Fitting an antibody to a helix-turn-helix protein

A phenylalanine at the end of a helix, just after a methionine, marks this site on a DNA-binding, helix-turn-helix domain protein from a Parcubacteria group bacterium. The binder is an antibody Fv. Every structure here is a computer model, and every effect on binding is judged from that model, not measured.

Target: MNDLKEELRDILLRHEGPEMAITAKTMAHMFGYKDDRAIRLAIRDLITEGLPVASLTENTPGYFIVTNRQQAEQYALSIKSRLISDAIRRRDFRRAADQWLTPAVQQKLI

Starting antibody: VH: QVQLVQSGAEVKKPGSSVKVSCKASGGSLSSSSGWFSWVRQAPGQGLEWMGGINFISGAINYAQKFQGRVTITADESTSTAYMELSSLRSEDTAVYYCARFRVTSGMHVWGQGTTVTVSS VL: DIQMTQSPSSVSTSVGDRVTITCRASQDIDRFLAWYQQKPGKAPKLLIYDASSLESGVPSRFSGSGSGTDFTLTISTLQPEDFATYYCQQLFSPPRTFGGGTKVDIK

Numbering runs sequentially along each chain, without an antibody numbering scheme. Antibody residues are labelled heavy or light, and unlabelled ones are the target's. At the start, the heavy chain faces D3, E7, F31 and Y33, while the light chain covers R14 and M30.

Round 1. Q: What does heavy N54Y + light D50W do to the starting design? A: The pair is predicted to be strongly beneficial and becomes the running best. In CDR-H2, asparagine only grazes Y33, whereas tyrosine hydrogen-bonds to E7 and lies against F31. In CDR-L2, tryptophan trades a salt bridge with R14 for contact with R14 and H15. Nearby, heavy R102 gains a salt bridge to D10 and heavy T104 loses its hydrogen bonding to E7. The larger rings probably cover more of the target, though neither swap can be credited alone.

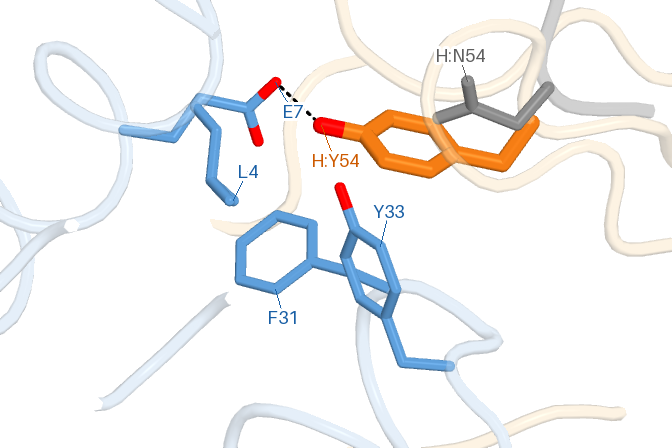
Heavy N54Y near L4, E7, F31 and Y33, with the old binder laid onto the new pose, the old side chain gray, the new one orange and target residues blue. Here and below, any dashes link polar atoms that lie close in one sampled model; the text follows the consensus of the predictions, so the two can differ.

Round 2. Q: How does heavy S31G + light S93G fare? A: It scores below the running best and is dropped. Heavy position 31, in CDR-H1, loses a faint touch on D3, while light position 93, in CDR-L3, brushes H29 either way. These contacts explain little, though glycine may loosen the loops.

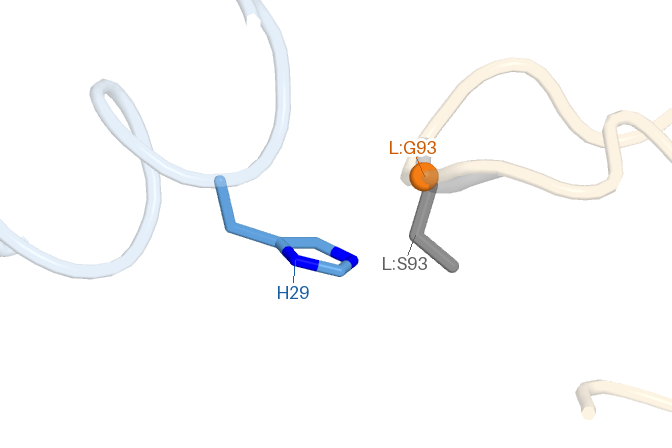
Light S93G beside H29.

Round 3. Q: What about heavy S31L + light F32Y? A: This is expected to hurt and is not kept. The leucine finds no lasting contact. In CDR-L1, light F32 nestles among I11, I22 and M30. Tyrosine hydrogen-bonds to H15 but keeps only M30 of that group, and light D30 and light W50 lose their hold on H15. The hydroxyl may draw the ring off its nonpolar seat.

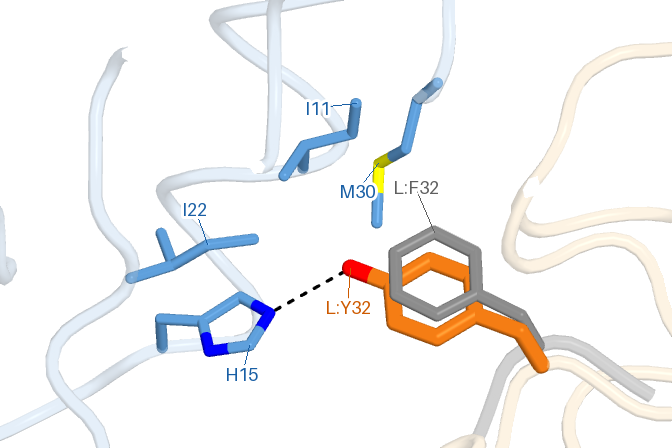
Light F32Y with I11, H15, I22 and M30.

Round 4. Q: What follows from heavy Y54N + heavy R102S + light W50D? A: The set is predicted to be strongly deleterious and is discarded. It removes the rings facing F31 and R14, along with the CDR-H3 arginine that pairs with D10. The model cannot place this variant reliably, so its contacts are unknown.

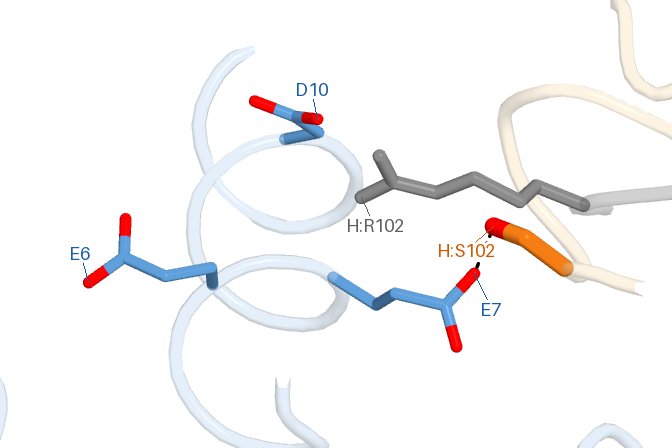
Heavy R102S near E6, E7 and D10.

Round 5. Q: How does heavy G34Y + heavy S57P + heavy T104K compare? A: It scores far below the running best, which stays. No dependable pose emerges, so explanations are tentative. Tyrosine adds bulk to CDR-H1 beside E7, proline cannot supply the CDR-H2 serine's hydrogen bond to the F31 backbone, and lysine puts a long, charged chain where the CDR-H3 threonine rests on D10 and I11.

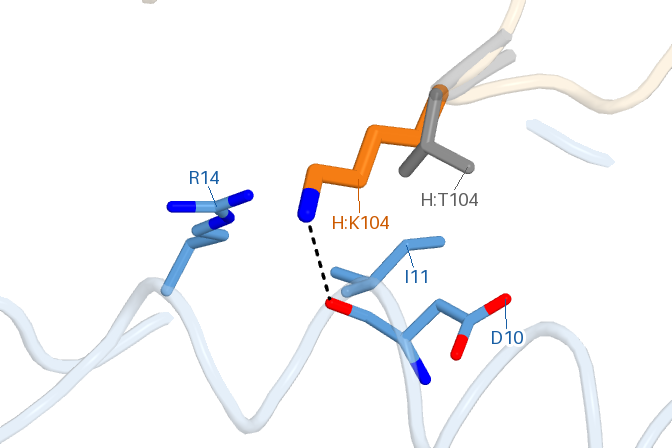
Heavy T104K near D10, I11 and R14.

Round 6. Q: What is the effect of heavy S30A + heavy Y54H + heavy R102L? A: These swaps are expected to hurt badly and are set aside. Heavy S30, in CDR-H1, only skims D3, but the other two positions supply a hydrogen bond to E7, contact with F31 and a salt bridge to D10. Disturbing them together may be costly, though the pose is too uncertain to tell.

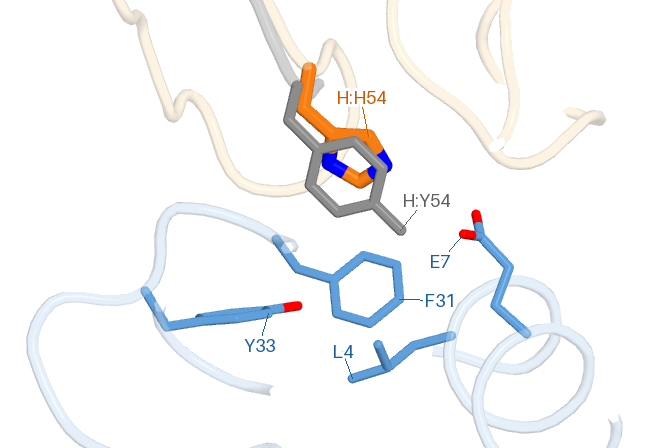
Heavy Y54H near L4, E7, F31 and Y33, with the variant laid onto the earlier design's pose.

Round 7. Q: What does heavy W35R + light W50L do? A: The prediction is strongly deleterious, and both tryptophans stay. Heavy W35, in CDR-H1, leans on F31 and hydrogen-bonds to the M30 backbone, while light W50 covers R14 and H15. The variant has no trustworthy pose. Plausibly, arginine's charge suits F31 poorly and leucine cannot replace a broad, flat ring.

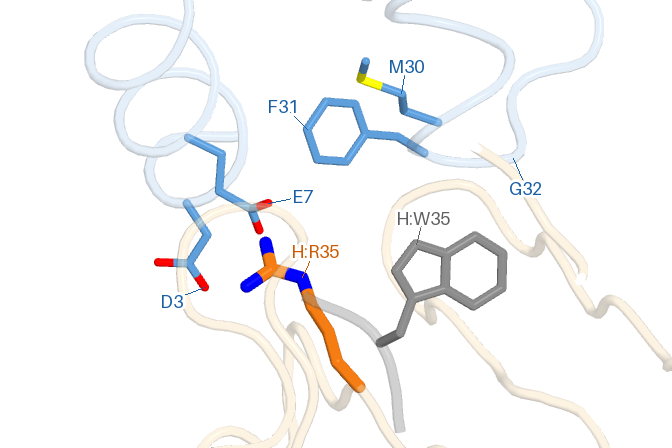
Heavy W35R near D3, E7, M30, F31 and G32, with the variant laid onto the earlier design's pose.

Round 8. Q: How does heavy S105T + light F92I fare? A: It scores above the running best and takes its place. Heavy position 105, in CDR-H3, makes no lasting target contact before or after. In CDR-L3, isoleucine keeps phenylalanine's contact with T26 but gives up M30. The contacts do not explain the gain, although branched side chains might steady the loops.

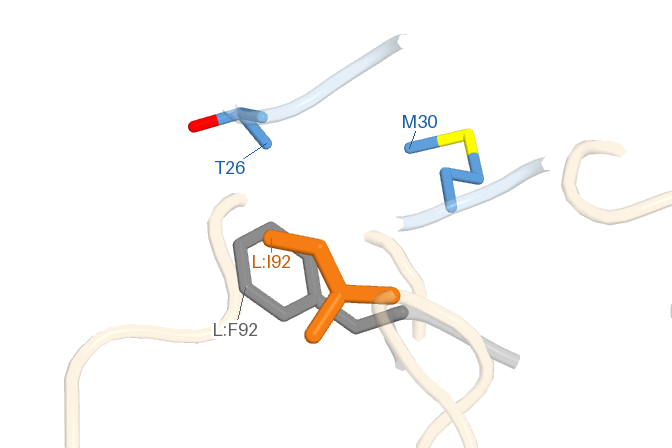
Light F92I with T26 and M30.

Round 9. Q: What about heavy I56P + heavy M107A + light R96Q? A: The trio is predicted to be beneficial and becomes the running best. In CDR-H2, isoleucine's contact with D3 and L4 fades to proline's faint touch on those residues and Y33. In CDR-L3, glutamine lacks arginine's hydrogen bond to the M30 backbone. Heavy position 107, in CDR-H3, stays off the target. Since contacts only weaken, the benefit may come from loop shape or fit within the antibody.

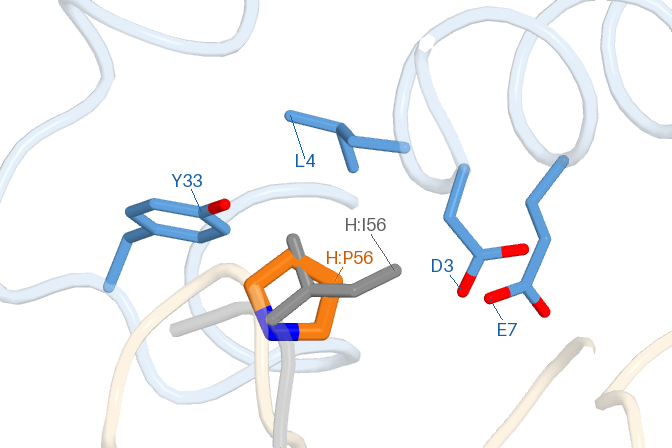
Heavy I56P near D3, L4, E7 and Y33.

Round 10. Q: What follows from heavy G34S + heavy Y54F + heavy P56A? A: This is expected to hurt and is dropped. Serine loses the hydrogen bond from glycine's backbone to E7. Phenylalanine keeps F31 and reaches L4, but has no hydroxyl to offer E7, and alanine remains peripheral. Heavy R102 gains a salt bridge to E7, which apparently does not make up for the lost hydrogen bonds.

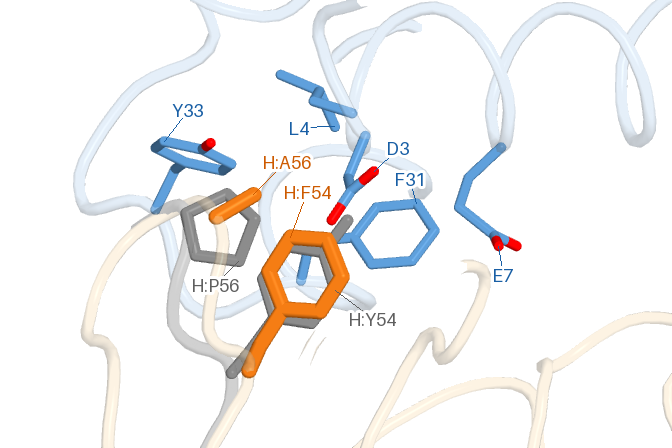
Heavy Y54F + heavy P56A with D3, L4, E7, F31 and Y33.

Round 11. Q: How does heavy R102H + heavy V103S compare? A: It is predicted to be neutral, so the running best stands. Histidine gives up the D10 salt bridge and merely brushes E7 and D10. Next door in CDR-H3, serine keeps valine's contact with M30 and F31 but loses I11. Neither lost contact seems essential here.

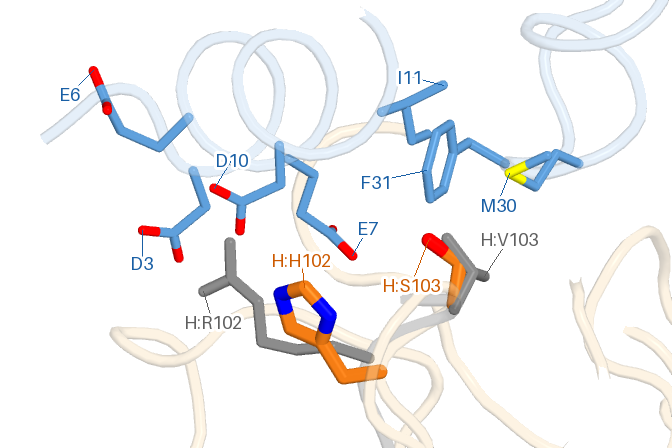
Heavy R102H + heavy V103S with D3, E6, E7, D10, I11, M30 and F31.

Round 12. Q: What is the effect of heavy S33N + heavy Y54H + light I92L? A: The variant scores below the running best and is not kept. In CDR-H1, asparagine turns serine's faint contacts into a hydrogen bond to the D3 backbone and contact with E7. Histidine hydrogen-bonds to E7 and the F31 backbone and still meets F31, but no longer lies against E7. Leucine loosens the contact with T26. Poorer packing may outweigh the added hydrogen bonds.

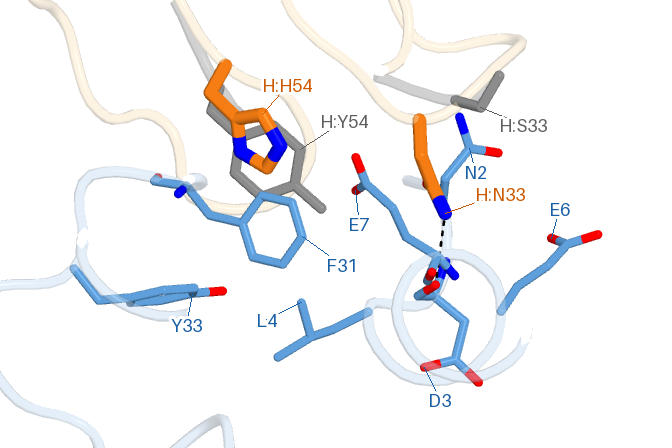
Heavy S33N + heavy Y54H with N2, D3, L4, E6, E7, F31 and Y33.

Round 13. Q: What does heavy G34E + heavy Y54K + light Y49G do? A: It is expected to hurt badly and is discarded. Lysine forms a salt bridge with E7 and still meets F31, but glutamate loses glycine's backbone bond to E7 and may be repelled by that acid. The light framework swap removes a faint touch on R14. Heavy V103 also leaves I11 and heavy T104 leaves D10, suggesting a wider disturbance.

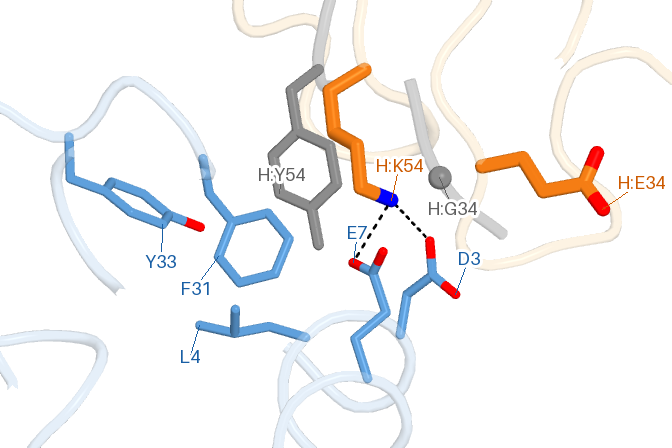
Heavy G34E + heavy Y54K with D3, L4, E7, F31 and Y33.

Round 14. Q: What about heavy R102F + light Y49E? A: The pair scores about level with the running best, which stays. Phenylalanine forfeits the D10 salt bridge and only grazes E7, while heavy T104 picks up a hydrogen bond to D10. The glutamate finds no lasting contact, even with R14 nearby. As in round 11, the salt bridge looks dispensable.

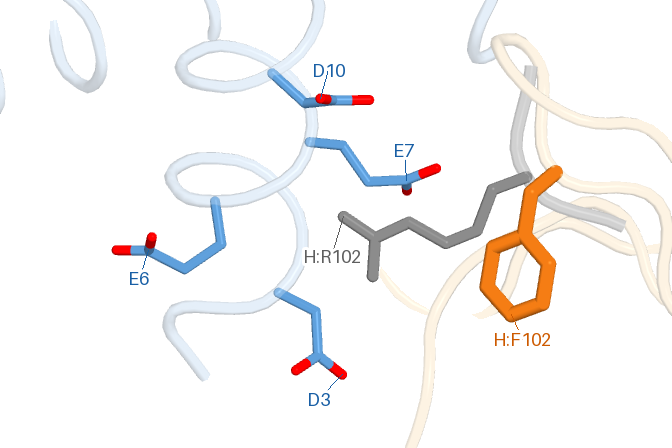
Heavy R102F near D3, E6, E7 and D10.

Round 15. Q: How does light D30Q + light W50D fare? A: It is predicted to be deleterious and is dropped. In CDR-L1, glutamine loses aspartate's hydrogen bond and close contact with H15. At light position 50, aspartate regains the salt bridge with R14 but also leaves H15. Holding that histidine probably matters more than pairing charges with the arginine.

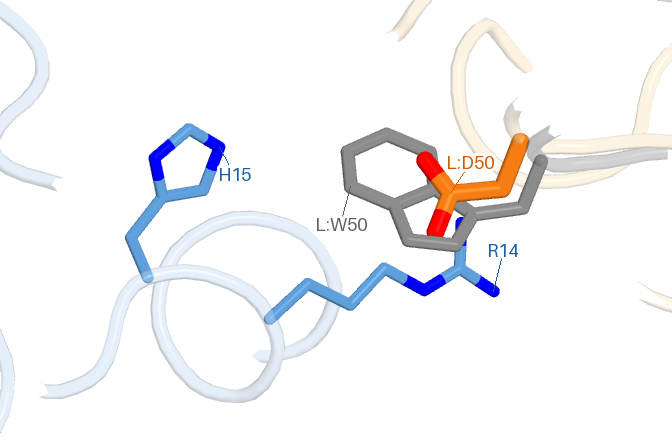
Light W50D with R14 and H15.

Round 16. Q: What follows from heavy Y54N + light W50D? A: This scores below the running best and is not kept. Asparagine loses E7 and hardly reaches F31, while aspartate pairs with R14 and leaves H15 uncovered. Heavy S33 gains a hydrogen bond to E7, but CDR-H3 loses contacts with D10, I11 and R14. Reversing round 1 supports the value of the two rings together, without separating them.

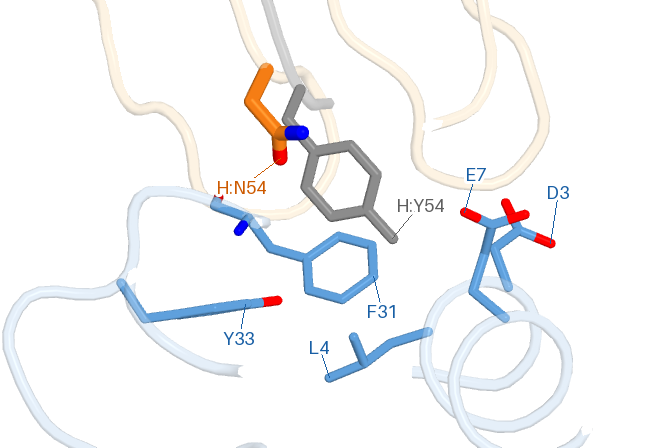
Heavy Y54N near D3, L4, E7, F31 and Y33.

The overall best comes from round 9 and carries heavy N54Y + I56P + S105T + M107A and light D50W + F92I + R96Q. It scores far above the start, with a confidently modelled interface.

Final antibody: VH: QVQLVQSGAEVKKPGSSVKVSCKASGGSLSSSSGWFSWVRQAPGQGLEWMGGIYFPSGAINYAQKFQGRVTITADESTSTAYMELSSLRSEDTAVYYCARFRVTTGAHVWGQGTTVTVSS VL: DIQMTQSPSSVSTSVGDRVTITCRASQDIDRFLAWYQQKPGKAPKLLIYWASSLESGVPSRFSGSGSGTDFTLTISTLQPEDFATYYCQQLISPPQTFGGGTKVDIK

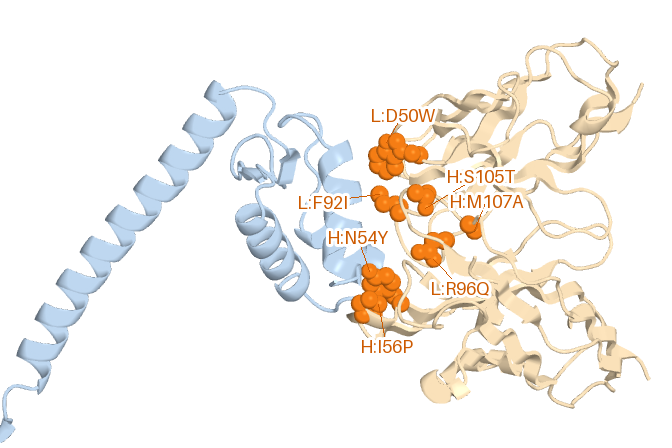
The whole final complex, with the target pale blue, the binder pale orange and side chains that differ from the start as orange spheres.

What does this target want? Since the swaps all come in groups, preferences at single positions are inferences. The predictions favor aromatic rings around F31: tryptophan at heavy 35, and tyrosine at heavy 54, whose hydroxyl also reaches E7. They favor glycine at heavy 34, offering its backbone to E7, serine at heavy 57 for the F31 backbone, and a compact threonine at heavy 104 against D10, I11 and R14.

On the light chain, they favor tryptophan at 50 across R14 and H15, aspartate at 30 to hydrogen-bond with H15, phenylalanine at 32 among I11, I22 and M30, and isoleucine at 92 against T26. Heavy 102 and 103 appear more forgiving. The predictions argue against adding a side chain at heavy 34, putting a hydroxyl on light 32, or trading the interface rings for charged residues just to gain a salt bridge.